# Editing a minibinder against an ArnR1-like protein

The target was the ArnR1-like winged helix-turn-helix domain-containing protein from Pyrobaculum.

Target sequence: MARKRRRSRLEIVIDILETVKAECKPPTRIATEANLAYDRMVKILEALVARGLVRENAGTFCISAEGLKLLESYSQWKWLLDLLGV

Starting binder sequence: NDDEEEDDEEEEKLINSIIRILLSAASNASGSSGGSSADKLLSFYLAQREIVSIVLEYKRKRRRN

Folding the sequences together gives this model.
Amino acid sequence: MARKRRRSRLEIVIDILETVKAECKPPTRIATEANLAYDRMVKILEALVARGLVRENAGTFCISAEGLKLLESYSQWKWLLDLLGV
Amino acid sequence: NDDEEEDDEEEEKLINSIIRILLSAASNASGSSGGSSADKLLSFYLAQREIVSIVLEYKRKRRRN
Repeated sequence: MARKRRRSRLEIVIDILETVKAECKPPTRIATEANLAYDRMVKILEALVARGLVRENAGTFCISAEGLKLLESYSQWKWLLDLLGV
Repeated sequence: NDDEEEDDEEEEKLINSIIRILLSAASNASGSSGGSSADKLLSFYLAQREIVSIVLEYKRKRRRN
């Protein structure tokens, strides 16, 4: 098994946003695709909805305009966050 | 539950702060009209300093286990 680095909480947030970037998804698919335990994913997803980074639509979750801005900005700043060990 | 993630609370605060800075930096970079190159460099510098500051403060507070 390859050595896995534990993802930071921020990296997990980004992974969730990436899973719903192209299309809205139900929570079970988000958890599977982001490689997260369902309960942990749901807690994070609820926080993202509360912040307006994700929105709910008919039992699925979709990236918002703010979520897209976060993904773009994160890609510009990832080098620094990696350097700091975030 | 008694294994509540205290790290989760402090980590959540850090992540919320980083998200705020990243979104603010994105708005400054795109929303600056008539701004000079110096203004854009200043905005980038301030965001960078703020990110470094909050991350180092977080790591200092947690102390590596």

Every structure and binding outcome described here was computed, and none was measured.

## Around the target's Arg9, Arg51 and Trp77

The first candidate changed binder asparagine 16 to glutamine and isoleucine 51 to aspartate. Asn16, in helix 1, had hydrogen-bonded to target Arg51, while Ile51, in helix 2, had rested against target Trp77 and Leu80. Predicted affinity fell sharply, and the starting design remained the incumbent, the best so far. The candidate could not be placed reliably on the target. Burying a charge among hydrophobic side chains was the likeliest cause, although the edits were not tested separately.

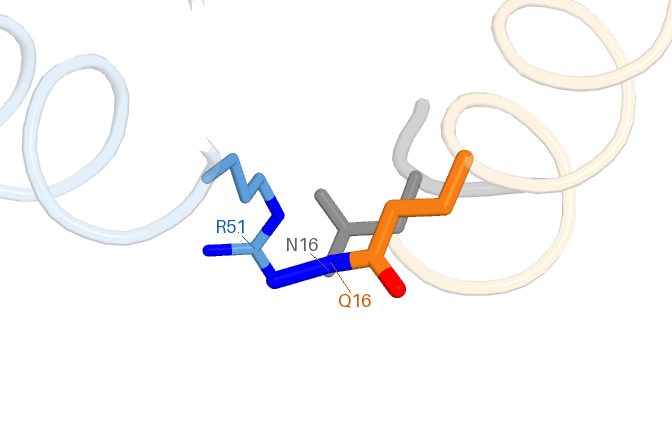
Asparagine 16 to glutamine beside target Arg51, with the old side chain gray, the new one orange and the target blue. Here and below, any dashes link polar atoms that lie close in one sampled model; the text counts only contacts that most of the models share.

Next came glutamate 5 to arginine, glutamate 11 to aspartate and isoleucine 18 to leucine, all in helix 1. Glu5 had no lasting partner, Glu11 had hydrogen-bonded to the backbone of target Arg9, and Ile18 had touched target Leu10 and Leu81. The set was predicted to be neutral and was not kept. Arg5 stayed free and the shorter Asp11 lost its contact, but Leu18 held both leucines, suggesting that a similar hydrophobic shape would serve there.

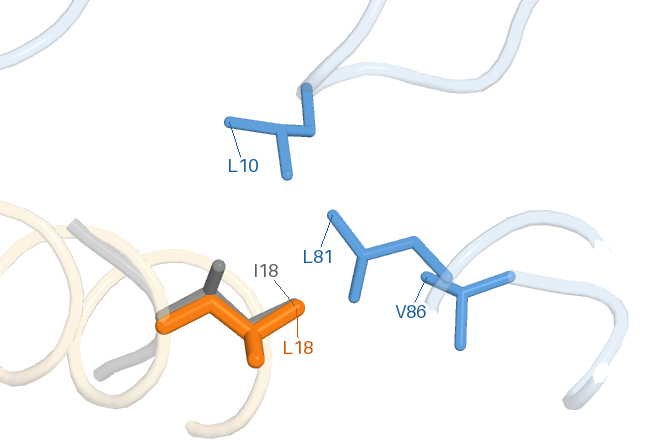
Isoleucine 18 to leucine, with target Leu10, Leu81 and Val86.

Glutamate 11 to aspartate returned alongside three helix 2 edits: phenylalanine 44 to isoleucine, isoleucine 51 to phenylalanine and lysine 59 to histidine. Phe44 and Ile51 had both touched target Trp77, and Lys59 had hydrogen-bonded to the backbone of target Leu84 and Gly85. This candidate was predicted to impair binding. Ile44 still met Trp77, Phe51 traded target Leu80 for Leu81, and Asp11 and His59 had no stable partners. The lost hydrogen bonds or the bulkier ring at position 51 may have been responsible.

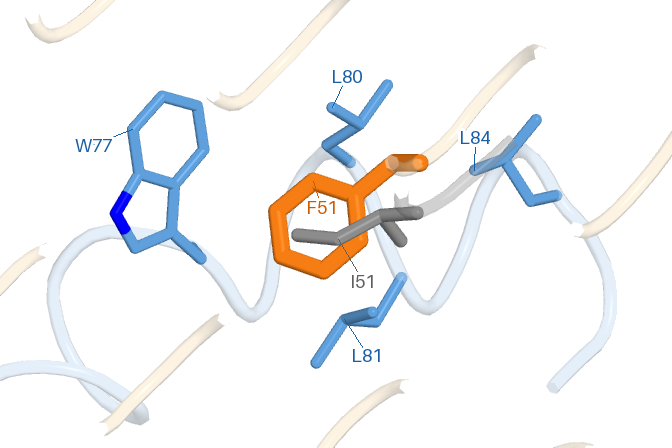
Isoleucine 51 to phenylalanine, with target Trp77, Leu80, Leu81 and Leu84.

Another candidate changed isoleucine 15 to alanine and asparagine 16 to serine. In helix 1, Ile15 had lain against target Arg9 and Leu10, and Asn16 against target Arg51. Predicted affinity rose, and this became the incumbent. Ala15 kept both neighbors and Ser16 kept the hydrogen bond. Elsewhere, binder Glu12 gained a salt bridge to target Arg9, and binder Ala26 reached target Lys69. The smaller side chains perhaps let the helix settle closer, though neither edit could be credited alone.

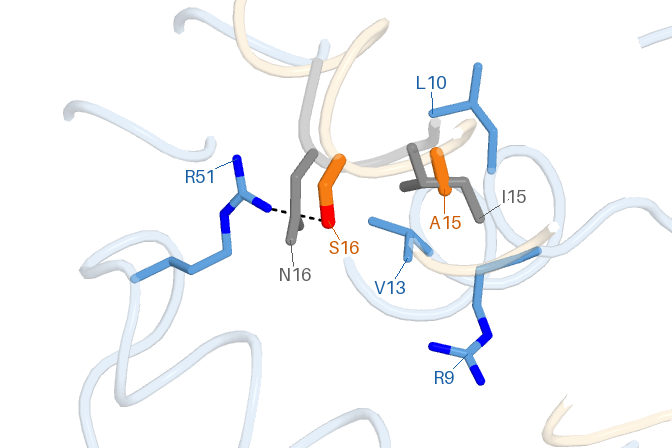
Isoleucine 15 to alanine and asparagine 16 to serine, with target Arg9, Leu10, Val13 and Arg51.

## The charged rim and the hydrophobic center

That design then received asparagine 1 to serine, serine 27 to aspartate and valine 52 to isoleucine. The terminal Asn1 had been free, Ser27 in helix 1 had hydrogen-bonded to target Lys69, and Val52 in helix 2 had touched target Leu80. The combination was predicted to be beneficial, and all three edits were carried forward. Ser1 remained free, Asp27 formed a salt bridge with Lys69, and Ile52 stayed on Leu80. Charge pairing, a little more buried hydrocarbon or both could have helped.

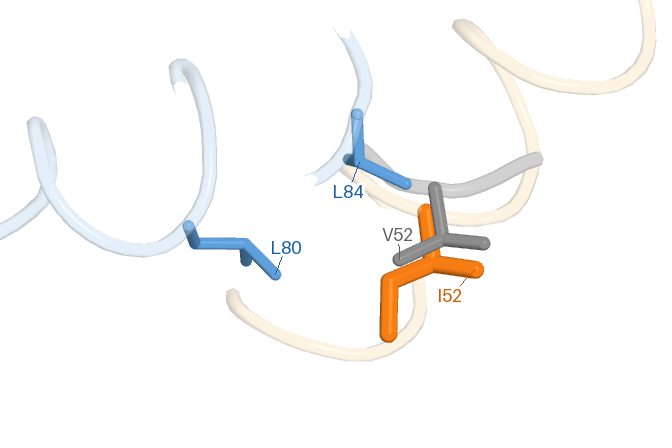
Valine 52 to isoleucine, with target Leu80 and Leu84.

Aspartate 7 to leucine and serine 37 to arginine altered one residue in each helix, neither in regular contact with the target. Predicted affinity was essentially unchanged, so the incumbent stayed. Leu7 only grazed target Arg40 and Arg37 found no partner, so both probably lay too far out to matter.

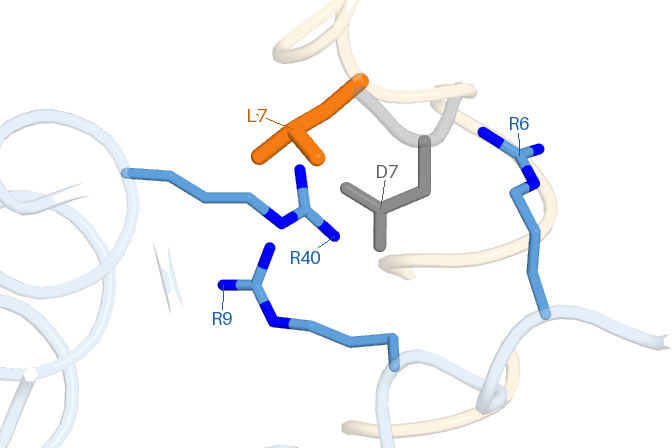
Aspartate 7 to leucine, with target Arg6, Arg9 and Arg40.

The following candidate paired serine 16 to aspartate with aspartate 39 to alanine. Ser16 had hydrogen-bonded to target Arg51, whereas Asp39 in helix 2 had no partner. The pair was predicted to be neutral and was set aside. Asp16 made a salt bridge with Arg51, and Ala39 stayed clear of the target. A charged group pays to shed its water, which may explain why the bridge offered no evident advantage over the hydrogen bond.

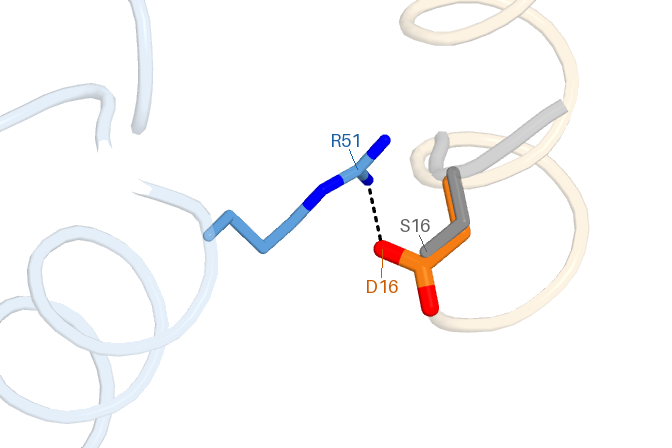
Serine 16 to aspartate beside target Arg51.

Four edits then came together: glutamate 4 to glutamine, aspartate 7 to arginine, isoleucine 19 to arginine and glutamine 48 to histidine. Glu4 and Asp7 had been free. Ile19 in helix 1 had nestled among target Leu10, Arg51 and Leu70, and Gln48 in helix 2 had touched target Trp77 and Leu80. The set was predicted to impair binding severely. No trustworthy pose emerged, but Arg19 was the main suspect, since it would put a long, positive side chain between two leucines and beside another arginine.

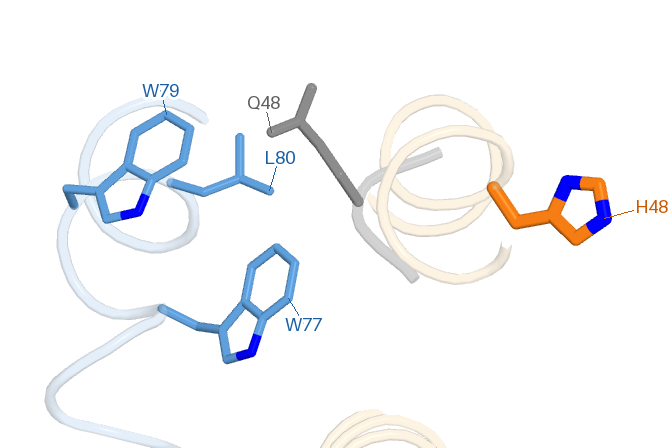
Glutamine 48 to histidine, overlaid on the incumbent's pose, with target Trp77, Trp79 and Leu80.

## Along the two contact helices

Near the start of helix 1, a candidate changed glutamate 4 to aspartate, glutamate 6 to threonine and glutamate 12 to proline. Glu4 had no partner, Glu6 had brushed target Arg6, and Glu12 had formed a salt bridge with target Arg9. Predicted affinity fell. Asp4 and Thr6 behaved like their predecessors, while Pro12 touched Arg9 without the bridge. Proline also lacks the amide hydrogen that a helix uses, so it may have cost both a charge pair and helical stability.

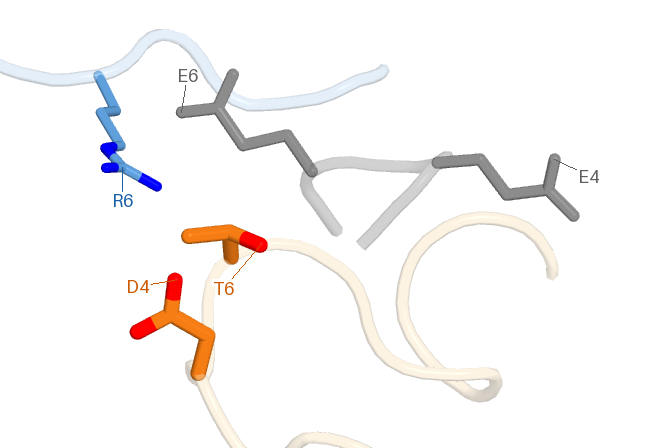
Glutamate 6 to threonine and glutamate 4 to aspartate near target Arg6, with the old binder overlaid on the new pose.

Aspartate 7 to leucine and serine 16 to aspartate reappeared with phenylalanine 44 to proline and lysine 59 to glutamate. Asp7 had been free and Ser16 bonded to target Arg51. Phe44 had leaned on target Trp77, while Lys59 by now only skimmed target Leu84 and Gly85. Together the edits were predicted to be deleterious. Asp16 again bridged to Arg51, but Pro44 scarcely reached Trp77, binder Ala25 lost that ring, and Glu59 had no partner. Because Leu7 and Asp16 had appeared in neutral candidates, suspicion fell on the helix 2 edits, especially the proline.

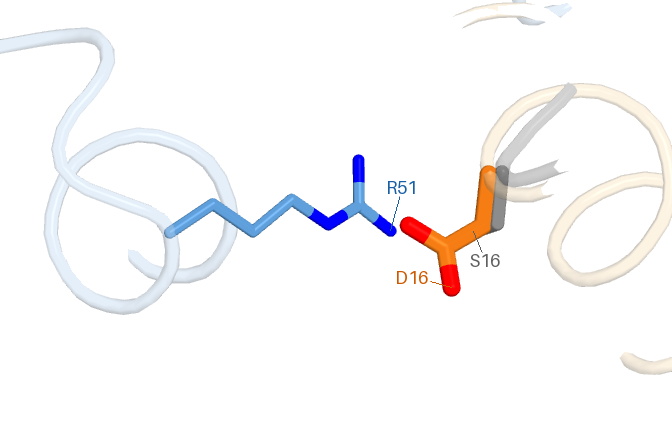
Serine 16 to aspartate, with target Arg51.

The next candidate made three helix 1 edits: glutamate 6 to glutamine, alanine 15 to tryptophan and alanine 25 to isoleucine. Glu6 had grazed target Arg6, Ala15 had sat against target Arg9 and Leu10, and Ala25 against target Trp77. Predicted affinity dropped steeply. Gln6 lost its slight contact, while Trp15 and Ile25 kept their partners. However, binder Ile19 lost target Arg51, and binder Leu23 lost target Glu66, which now lay near the like-charged binder Asp27. Added bulk at either alanine site plausibly shifted the helix.

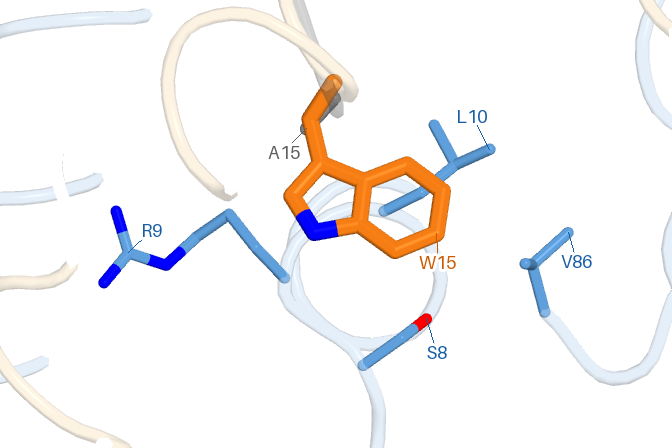
Alanine 15 to tryptophan, with target Ser8, Arg9, Leu10 and Val86.

Alanine 15 to glycine was then combined with alanine 26 to isoleucine. Ala15 had contacted target Arg9 and Leu10, and Ala26, farther along helix 1, target Lys69. These edits were predicted to be strongly deleterious. Gly15 lost both contacts, Ile26 touched target Lys69 and Glu72, and binder Ile19 again parted from target Arg51. Glycine may have removed useful packing and loosened the helix, or Ile26 may have wedged it away from the surface.

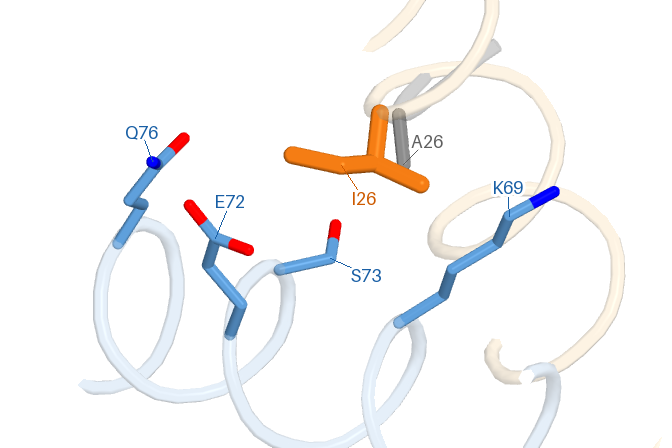
Alanine 26 to isoleucine, with target Lys69, Glu72, Ser73 and Gln76.

## The target's Leu10, Leu81 and Trp77 surface

Glutamate 11 to aspartate and isoleucine 18 to leucine were next tried as a pair. Glu11 had bonded to the backbone of target Arg9, and Ile18 had met target Leu10 and Leu81. Predicted affinity held level, and the incumbent stood. Asp11 merely brushed Arg9, while Leu18 preserved both hydrophobic contacts. As before, the backbone hydrogen bond appeared dispensable.

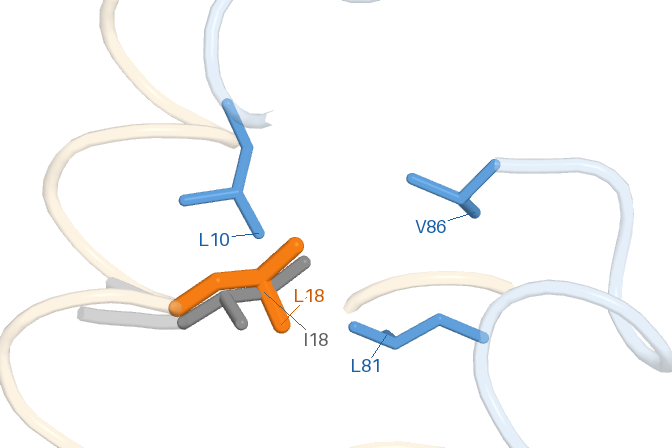
Isoleucine 18 to leucine among target Leu10, Leu81 and Val86.

A further candidate changed isoleucine 18 to valine, leucine 23 to valine, isoleucine 52 to asparagine and lysine 59 to tryptophan. Ile18 had touched target Leu10 and Leu81, and Leu23 had spanned target Glu66, Lys69 and Leu70. Ile52 had covered target Leu80, and Lys59 had skimmed target Leu84 and Gly85. The set was predicted to impair binding greatly. Val18 kept its partners, but Val23 retained only Leu70, and Asn52 hardly reached Leu80 or Leu84. Thinner hydrophobic packing probably outweighed the hydrogen bond that Trp59 made to the Leu84 backbone.

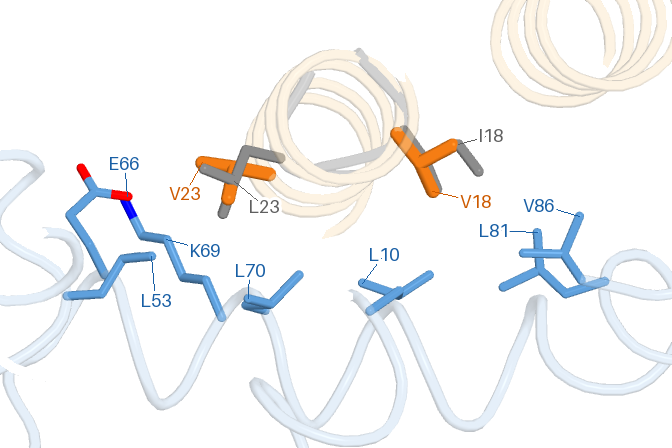
Leucine 23 to valine and isoleucine 18 to valine, with target residues including Leu10, Glu66, Lys69, Leu70 and Leu81.

Isoleucine 18 to leucine was also tried with alanine 29 to glutamine. Ile18 had rested on target Leu10 and Leu81, while Ala29, in the same helix, had no lasting contact. The edits were predicted to be neutral and were not adopted. Leu18 held the same partners and Gln29 stayed free, although binder Glu11 lost target Arg9 and binder Leu23 lost target Glu66. Leucine again seemed an adequate substitute.

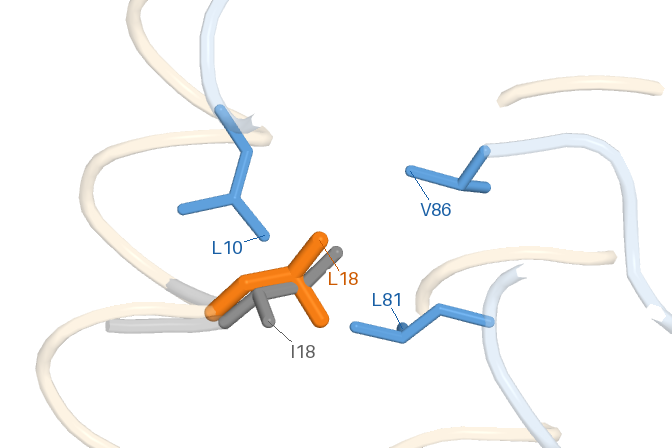
Isoleucine 18 to leucine beside target Leu10, Leu81 and Val86.

Another set comprised aspartate 3 to arginine, glutamate 9 to glutamine, serine 16 to aspartate and phenylalanine 44 to arginine. Binder Asp3 and Glu9, in helix 1, had been free, Ser16 had bonded to target Arg51, and Phe44 had lain on target Trp77. This candidate was predicted to improve binding and became the incumbent. Arg3 and Gln9 remained free, Asp16 formed its salt bridge, and Arg44 lay against Trp77, possibly in a cation–π interaction. Asp16 had shown no benefit earlier, so Arg44 or the binder's altered charge may have contributed, but the contacts did not settle the cause.

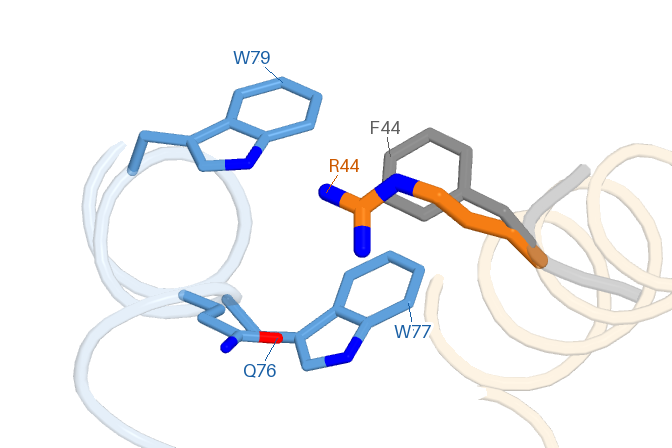
Phenylalanine 44 to arginine, with target Gln76, Trp77 and Trp79.

## The whole interface

That candidate was the best overall, with predicted affinity far above that of the starting design. Its new residues were Ser1, Arg3, Gln9, Ala15, Asp16, Asp27, Arg44 and Ile52.

Final binder sequence: SDREEEDDQEEEKLADSIIRILLSAADNASGSSGGSSADKLLSRYLAQREIISIVLEYKRKRRRN

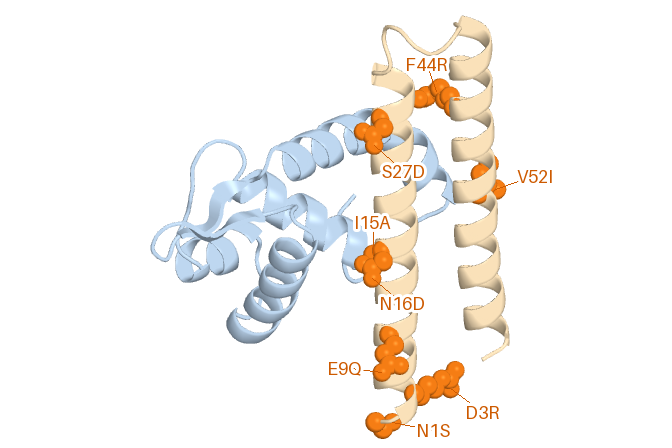
The final complex, with the target pale blue, the binder pale orange and side chains that differ from the start as orange spheres.

The predictions favored a hydrophobic center on two intact helices. Binder Ile18, Ile19, Leu22 and Leu23 covered target Leu10, Leu70, Tyr74, Trp77 and Leu81, with leucine also tolerated at position 18. Binder Ala47, Ile51, Ile52 and Val55 covered target Trp77, Leu80, Leu84 and Val86. Alanine suited the close approaches at binder positions 15, 25 and 26, and position 44 accommodated phenylalanine or arginine against Trp77.

At the rim, the favored design paired Glu12, Asp16 and Asp27 with target Arg9, Arg51 and Lys69 respectively, although serine also served at position 16. Because edits always came in groups, lessons about single positions remained inferences. With that caution, the predictions argued against charge at binder positions 19 and 51, proline within either helix, glycine at 15, bulk at 15, 25 or 26, and shorter or polar replacements for Leu23 and Ile52.